An antibody Fv against a Methanosarcinales transcriptional regulator

The binder covers a surface formed mainly by an exposed loop and the helix that follows it, where aromatic and aliphatic side chains lie among polar ones. This surface belongs to a transcriptional regulator from Methanosarcinales, and the sequence used may be just one domain of that protein. All structures and binding effects here come from computational prediction, and none is measured.

Target sequence: MLSDLKIDKEVDLKGNICPYNFVLAKQALHELSKGDVLKLVVDDPLAVTEVPRGMEADGHKIMSVKQINKTDWEIVIQKKE

Starting design: VH: QVQLVQSGAEVKKPGSSVKVSCKASGGNFSTDGIIWVRQAPGQGLEWMGRIIRLFDFINYAQKFQGRVTITADKSTTTAYMELSSLRSEDTAVYYCAREPRVDKAGSIADWGQGTLVTVSS VL: DIQMTQSPSTLSASVGDRVTITCRASQSSSKYRAWYQQKPGKAPKLLIYKASNLQSGVPSRFSGSGSGTEFTLTISSLQPDDFATYYCQQYDSYIITFGQGTKLEIK

Modelled complex:
């Protein structure tokens, strides 16, 4: 199912610490249309829990959270309607 | 090169409020944080809070929660810190500083010159 | 809040000495540790970031090391310009905490 998902924007957030990961992810979503899909790459372990929680609190859908190598994670978010 | 210029020294009475300004130039003002740190005479450094201009995202240190208000003005690239219900122990130099989000993340890069606030009757 | 304990509070030393200042944190999970130098009437100056990285323009006689709950600032050969107060700092889950400071005085 995720292999069929169209990513409307991809943002590399490696090197950022929280809360900056969440703030920059909000900015990226703000620039998208309702229902659009954002893919993030993060390397702060705190972001793996804090970004999804913050985005769900804002009403967005977390499509996946996936570790892609030893230090990095991918987070896929669909902007709320 | 980031430059932070703060408002001048103030003398205040107990129970009043003070609002210190911090005008930023250079750097990425919208995505880096502006933090506030104070230092009482002969004492150490205390972090008070942070604002990130993007979405006016704010965190306060627990000690100052309820007495401090941090704001920013996009049109003038100026951050403000207001401390209410002043007491004599609030006498300190108040610094604003830039908190970088990536390069040297977790540190405090550029500091304003400081603003002395004296609280006395 | 995270507690940061610096030792010693005051250090007397001579030009040419090797000096070490130690900071101990109540939590061990953060790698975001910094050291600052402050002279009277001036704002703090960043020396070390991310525990061991030297800030641009800072002399190589300064170094940072350590992990877990304990980290150190070392000055390998003390110079006259190094007499100042030094602060450690930790960044953890967006909270900034400073040590109480170490005053480095000429002996």

HC and LC mark residues of the binder's heavy and light chains. Numbering runs sequentially along each chain and follows no antibody scheme. Each mutant is made from the best design so far, called the working design, and is compared with it.

Mutant 1. The changes are HC G33D in CDR-H1 and HC N59D in CDR-H2. HC G33 hydrogen-bonds through its backbone to target Y20, while HC N59 only grazes target P19. The pair is predicted to be harmful to binding, and the working design stays as it is. The mutant has no reliable modelled placement on the target, so its contacts cannot be read. Aspartate may crowd the tyrosine where glycine leaves room, and partly burying either new charge could be costly, but the effects cannot be separated.

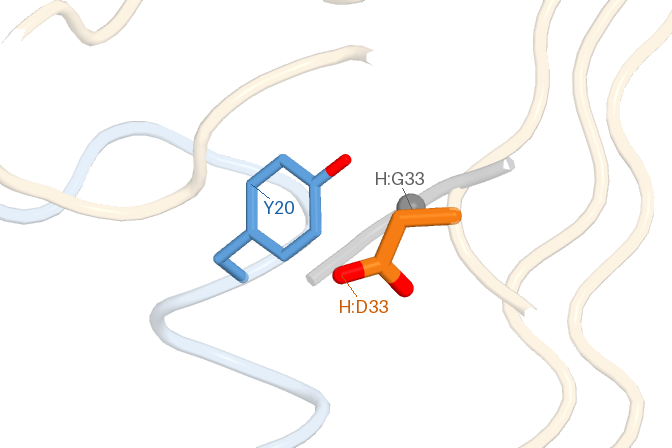
HC G33D beside target Y20, with the old side chain in gray, the new one in orange and the target in blue, as in all the close-ups. Only one of the repeated predictions is pictured each time, with dashes for its possible hydrogen bonds; only those that persist from model to model count as bonds in the text.

Mutant 2. HC V102K alters a CDR-H3 valine that rests against N16 in the target loop. This change is predicted to be helpful, and the mutant becomes the working design. The lysine lies against both target G15 and N16, and the neighboring HC R101 gains a backbone-to-backbone hydrogen bond with target I17. A long, flexible side chain probably follows this exposed loop better than a short, branched one, letting the backbones meet. No salt bridge appears, so the contacts give no reason to credit the charge.

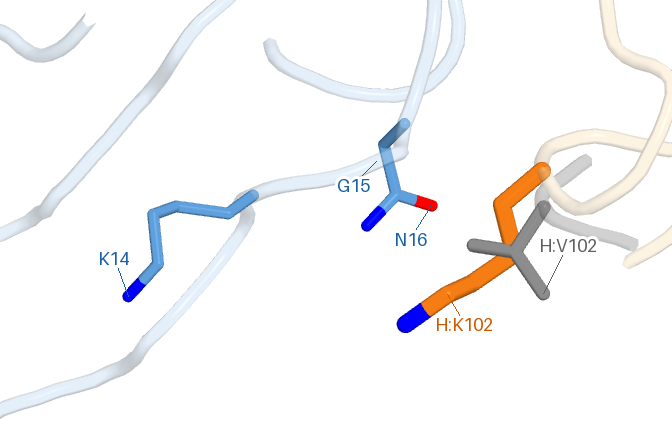
HC V102K with target K14, G15 and N16.

Mutant 3. HC G33L is combined with LC Y91R in CDR-L3. The glycine's backbone bonds to target Y20, and LC Y91 sits against target I17 while hydrogen-bonding to the backbone of target C18. The prediction is that these changes are very harmful, and neither is kept. No dependable bound structure emerges. Leucine adds bulk beside target Y20, and arginine puts a flexible, charged group where a ring covers a hydrophobic side chain. Either could be enough to upset the fit.

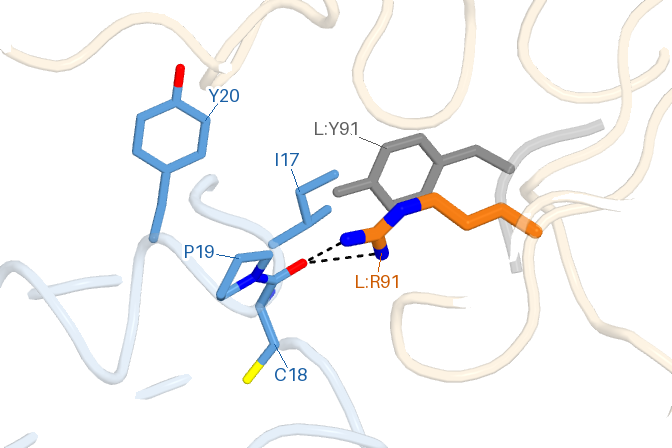
LC Y91R with target I17, C18, P19 and Y20.

Mutant 4. HC G33T is made alone, replacing the glycine whose backbone bonds to target Y20. It is predicted to be very harmful and is dropped. The threonine itself both touches and hydrogen-bonds to target Y20. However, the backbone bond from HC E99 to that tyrosine disappears, as does the one between HC R101 and target I17. The likely explanation is that a side chain here takes up space needed for target Y20 to settle against CDR-H3, which also fits the aspartate and leucine mutants. A new local contact can cost more elsewhere than it brings.

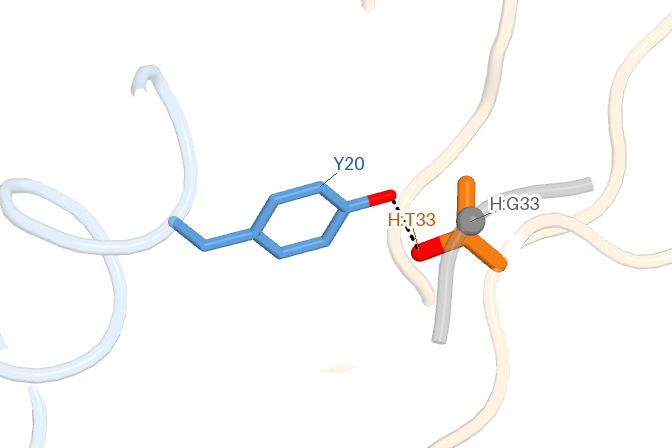
HC G33T next to target Y20.

Mutant 5. This mutant carries HC R50F in CDR-H2 and LC S93I in CDR-L3. HC R50 brushes target P19 and Y20, and LC S93 lies just within reach of target L46. Together the changes are predicted to be harmful, so the working design stands. The phenylalanine settles against target P19 and the isoleucine against target E50. Meanwhile HC F57 loses target F22, and the backbone bonds from HC E99 to target Y20 and from HC R101 to target I17 are gone. The added hydrophobic bulk seems to shift the binder away from established contacts, though which change does so is unresolved.

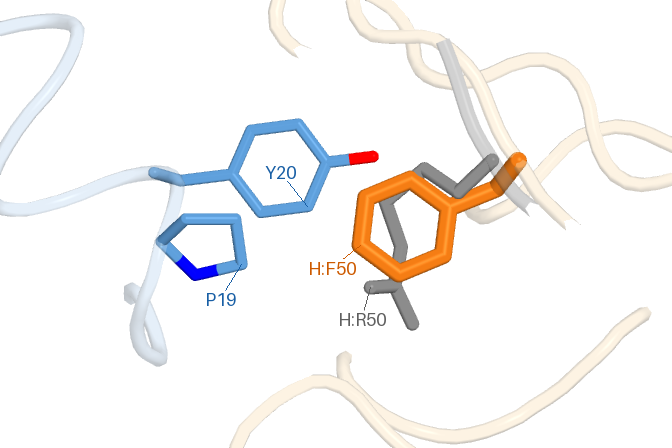
HC R50F with target P19 and Y20.

Mutant 6. HC I52V and HC F57V shorten two CDR-H2 side chains facing the target helix. HC I52 contacts target Y20 and V23, and HC F57 spans target P19, F22 and V23. The combination is predicted to be harmful and is not carried forward. HC V52 keeps the isoleucine's partners, but HC V57 no longer reaches target F22, and HC E99 loses its backbone bond to target Y20. The smaller residues probably cover this hydrophobic face less completely. The lost contact points toward position 57 without clearing position 52.

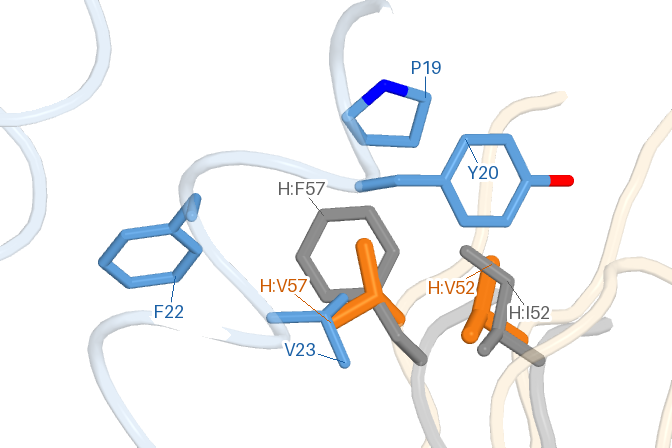
HC I52V and HC F57V with target P19, Y20, F22 and V23.

Mutant 7. Both changes, HC P100F and HC R101L, fall in CDR-H3. The proline has only glancing contact with target I17 and Y20. The arginine hydrogen-bonds to target N16, pairs backbones with I17, and lies against Y20 and L24. This pair is predicted to be harmless, with no clear gain, and the working design is retained. HC F100 finds no stable partner, and HC L101 keeps only the contact with target Y20. HC E99 loses its backbone bond to target Y20, while HC K102 gains a hydrogen bond to the backbone of target K14. That gain may offset some losses, but the contacts do not fully explain the even result.

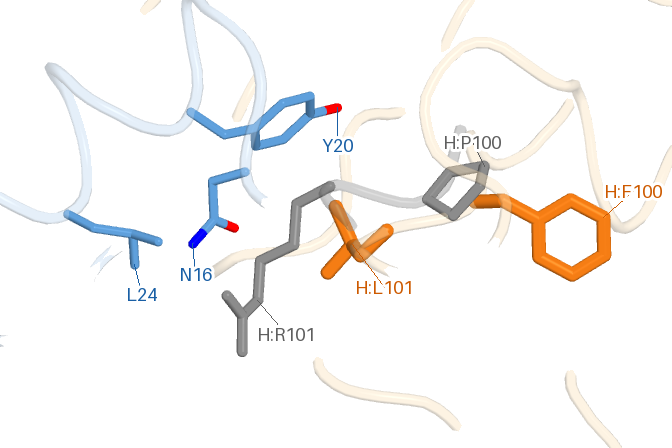
HC R101L and HC P100F with target N16, Y20 and L24.

Mutant 8. HC A105H in CDR-H3 is paired with LC Y91E. Both original residues touch target I17, and the tyrosine also bonds to the backbone of target C18. A very harmful effect is predicted, and the mutant is set aside. Its position on the target is too uncertain to assign contacts. Histidine may be too large for the alanine's place, while glutamate removes a ring and brings a charge next to a hydrophobic residue. Both are plausible causes.

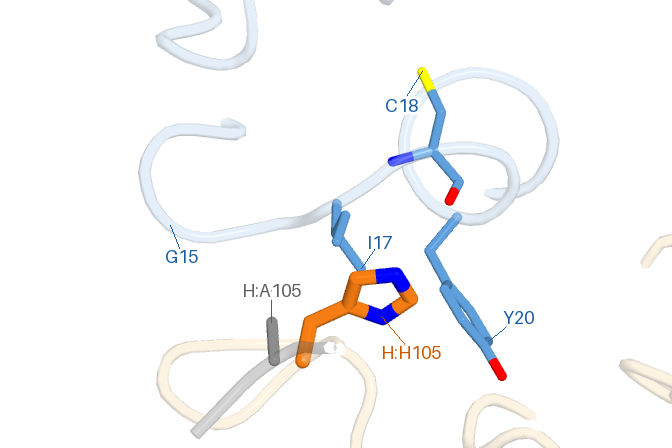
HC A105H laid onto the earlier design's pose, with target G15, I17, C18 and Y20.

Mutant 9. The changes are HC D32L in CDR-H1 and HC R101S. The aspartate only skims target Y20, whereas the arginine hydrogen-bonds to target N16 and the I17 backbone and contacts Y20 and L24. The pair is predicted to be helpful, and both changes enter the working design. HC L32 makes no lasting target contact. HC S101 gives up target L24 but keeps the arginine's other interactions, and HC G33 loses its backbone bond to target Y20. Serine may provide the same hydrogen bonding with less side-chain motion to restrain, which leucine at 101 cannot do. An indirect benefit from HC L32 is also possible, so neither change gets sole credit.

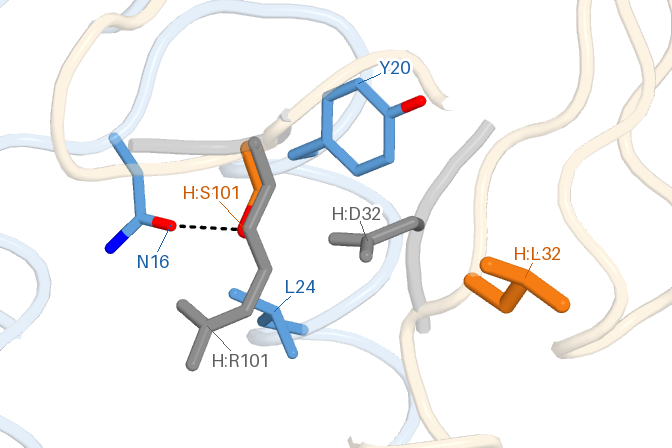
HC R101S and HC D32L with target N16, Y20 and L24.

Mutant 10. HC T31N in CDR-H1 comes with HC R53F in CDR-H2. The threonine is in marginal contact with target Y20 and L24, and the arginine has no consistent partner on the target. These changes are predicted to be helpful and are carried forward together. HC N31 now rests on target L24, which position 101 no longer covers, while HC F53 still makes no stable contact. Covering that leucine again is a plausible source of the gain. The phenylalanine could also contribute by shaping its loop or by removing a charge.

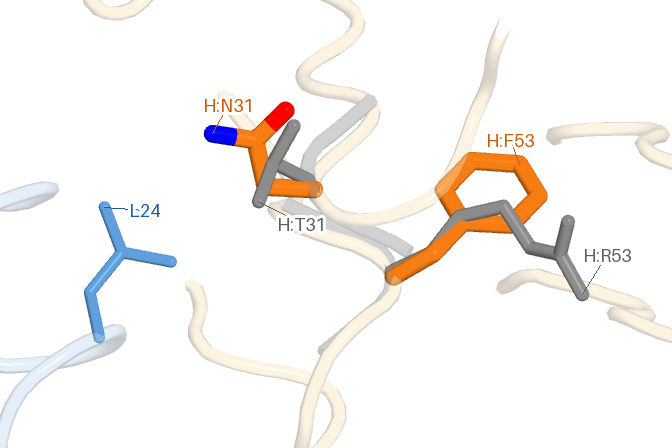
HC T31N and HC R53F with target L24.

Mutant 11. HC A105Y and LC Y91H replace two residues that lie against target I17, the tyrosine also bonding to the target C18 backbone. The result is predicted to be very harmful, leaving the working design unchanged. HC Y105 still touches target I17, and LC H91 keeps the C18 bond but loses I17. LC Y32 gains a hydrogen bond to target D44, while HC S101 loses its bond to target N16. Keeping the C18 bond is evidently not enough. A larger residue at HC 105, a smaller ring at LC 91, or both probably distort the fit around the target loop.

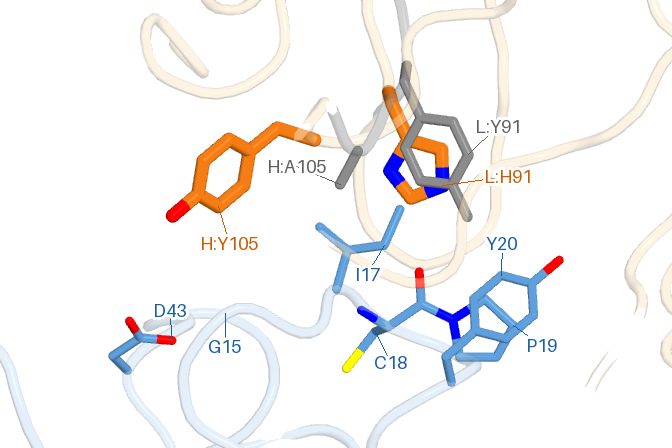
LC Y91H and HC A105Y with target G15, I17, C18, P19, Y20 and D43.

Mutant 12. HC I52L is combined with LC Y94D in CDR-L3. In the current working design, HC I52 contacts target P19, Y20 and V23, and LC Y94 covers target C18 and P19 and hydrogen-bonds to target E50. The prediction marks this pair as very harmful, and it is discarded. No trustworthy binding arrangement is found. Aspartate removes the ring and its hydroxyl donor and could repel target E50. Leucine's different branching may also fit the helix poorly, so the loss cannot be assigned to one change.

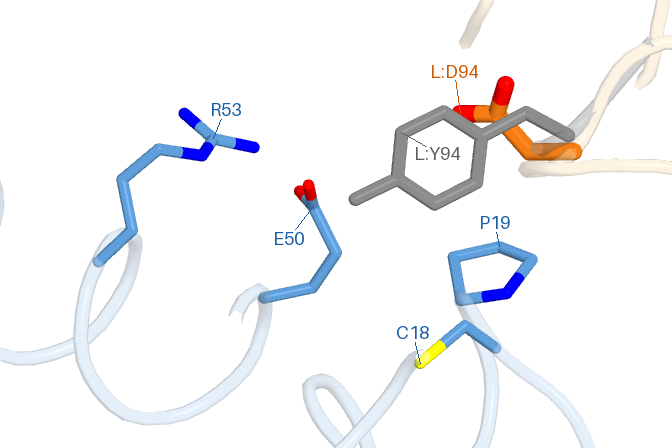
LC Y94D laid onto the earlier design's pose, with target C18, P19, E50 and R53.

Mutant 13. LC S93V replaces the serine that lightly touches target L46. The change is predicted to be harmless but brings no clear advantage, so the serine stays. Valine makes fuller contact with target L46, a chemically reasonable match. That contact is at the edge of the interface and probably buries too little surface to matter.

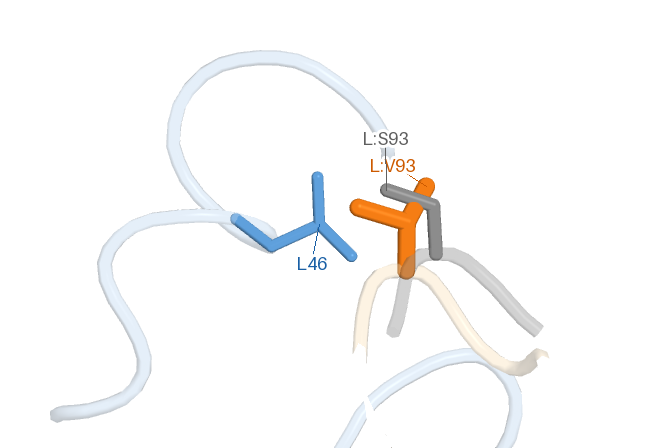
LC S93V beside target L46.

Mutant 14. HC R50L replaces an arginine that now lies against target P19. This single change is predicted to be very harmful and is not adopted. The mutant cannot be placed on the target with confidence. The arginine's modest contact does not explain so large an effect. Its length or polar tip may help organize the surrounding binder loops, an inference that also fits the phenylalanine in mutant 5.

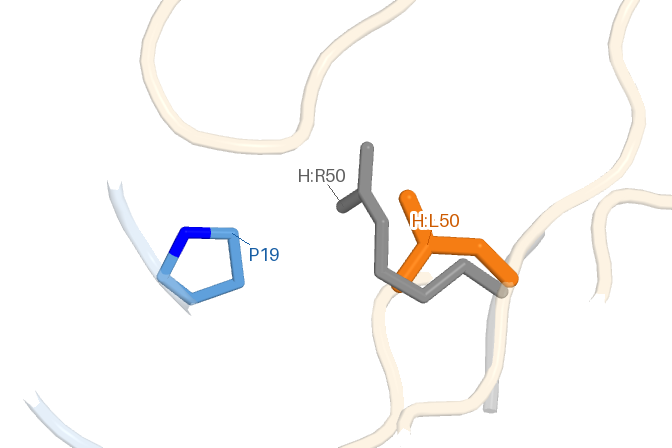
HC R50L laid onto the earlier design's pose, with target P19.

Mutant 15. HC F55H and HC F57H exchange two CDR-H2 rings. HC F55 lies along target K26, Q27 and H30, and HC F57 covers target P19, F22 and V23. The double change is predicted to be harmful, and both phenylalanines remain. HC H55 contacts target V23 and Q27 but loses K26 and H30. HC H57 keeps the same partners, while LC Y94 loses target C18. Smaller, more polar rings probably cover the helix less well, even where the same residues still touch.

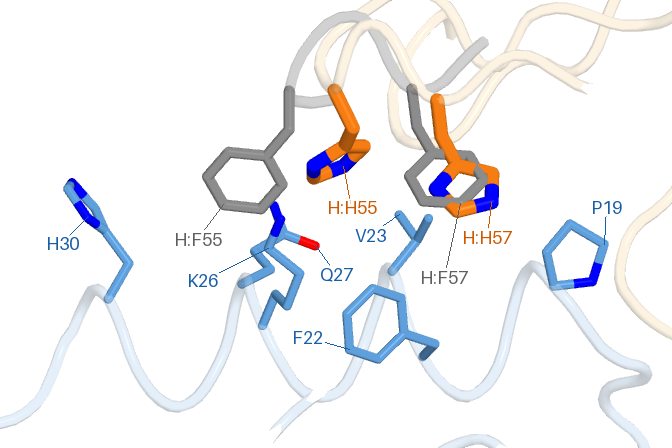
HC F57H and HC F55H with target P19, F22, V23, K26, Q27 and H30.

The best design overall is mutant 10, which carries HC T31N, D32L, R53F, R101S and V102K with the original LC. It is predicted to bind far better than the starting design, and its interface is modelled with confidence.

Final design: VH: QVQLVQSGAEVKKPGSSVKVSCKASGGNFSNLGIIWVRQAPGQGLEWMGRIIFLFDFINYAQKFQGRVTITADKSTTTAYMELSSLRSEDTAVYYCAREPSKDKAGSIADWGQGTLVTVSS VL: DIQMTQSPSTLSASVGDRVTITCRASQSSSKYRAWYQQKPGKAPKLLIYKASNLQSGVPSRFSGSGSGTEFTLTISSLQPDDFATYYCQQYDSYIITFGQGTKLEIK

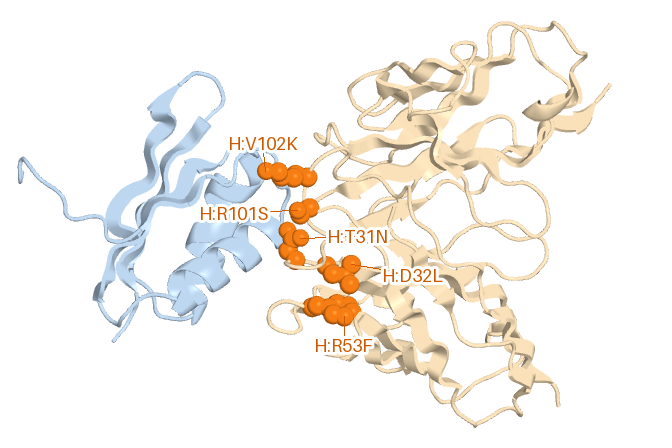
The whole final complex, with the target in pale blue, the binder in pale orange and the side chains that differ from the start as orange spheres.

On the target helix, the predictions favor hydrophobic cover from CDR-H2: HC I52 over target P19, Y20 and V23, HC L54 over V23 and Q27, and full phenylalanine rings at HC 55 and 57. They also favor arginine at HC 50, beside target P19. Target Y20 appears to need the room left by HC G33, with HC E99 as its hydrogen-bonding partner. Neither HC E99 nor HC L54 is varied, so their roles rest on modelled contacts alone.

Along the target loop, the favored design has a small polar residue at HC 101 bonding to target N16 and the I17 backbone, and a long lysine at HC 102 lying over G15 and N16. Target I17 is enclosed by the small HC A105 and the rings of LC Y32 and Y91. LC Y91 also bonds to the target C18 backbone, and LC Y94 covers C18 and P19 while reaching E50. HC N31 covers target L24, though its benefit, like that of HC S101, is seen only alongside another change.

The clearest predicted warnings are against adding a side chain at HC 33 and putting leucine at HC 50. Paired changes also argue against enlarging HC 105, replacing LC Y91 or Y94 with charged or smaller residues, and shrinking the CDR-H2 side chains or making them more polar. Extra contact at the rim, as at LC 93, brings no predicted gain. The predictions favor a binder that fits closely around target I17, P19 and Y20 while keeping the rest of the helix face covered.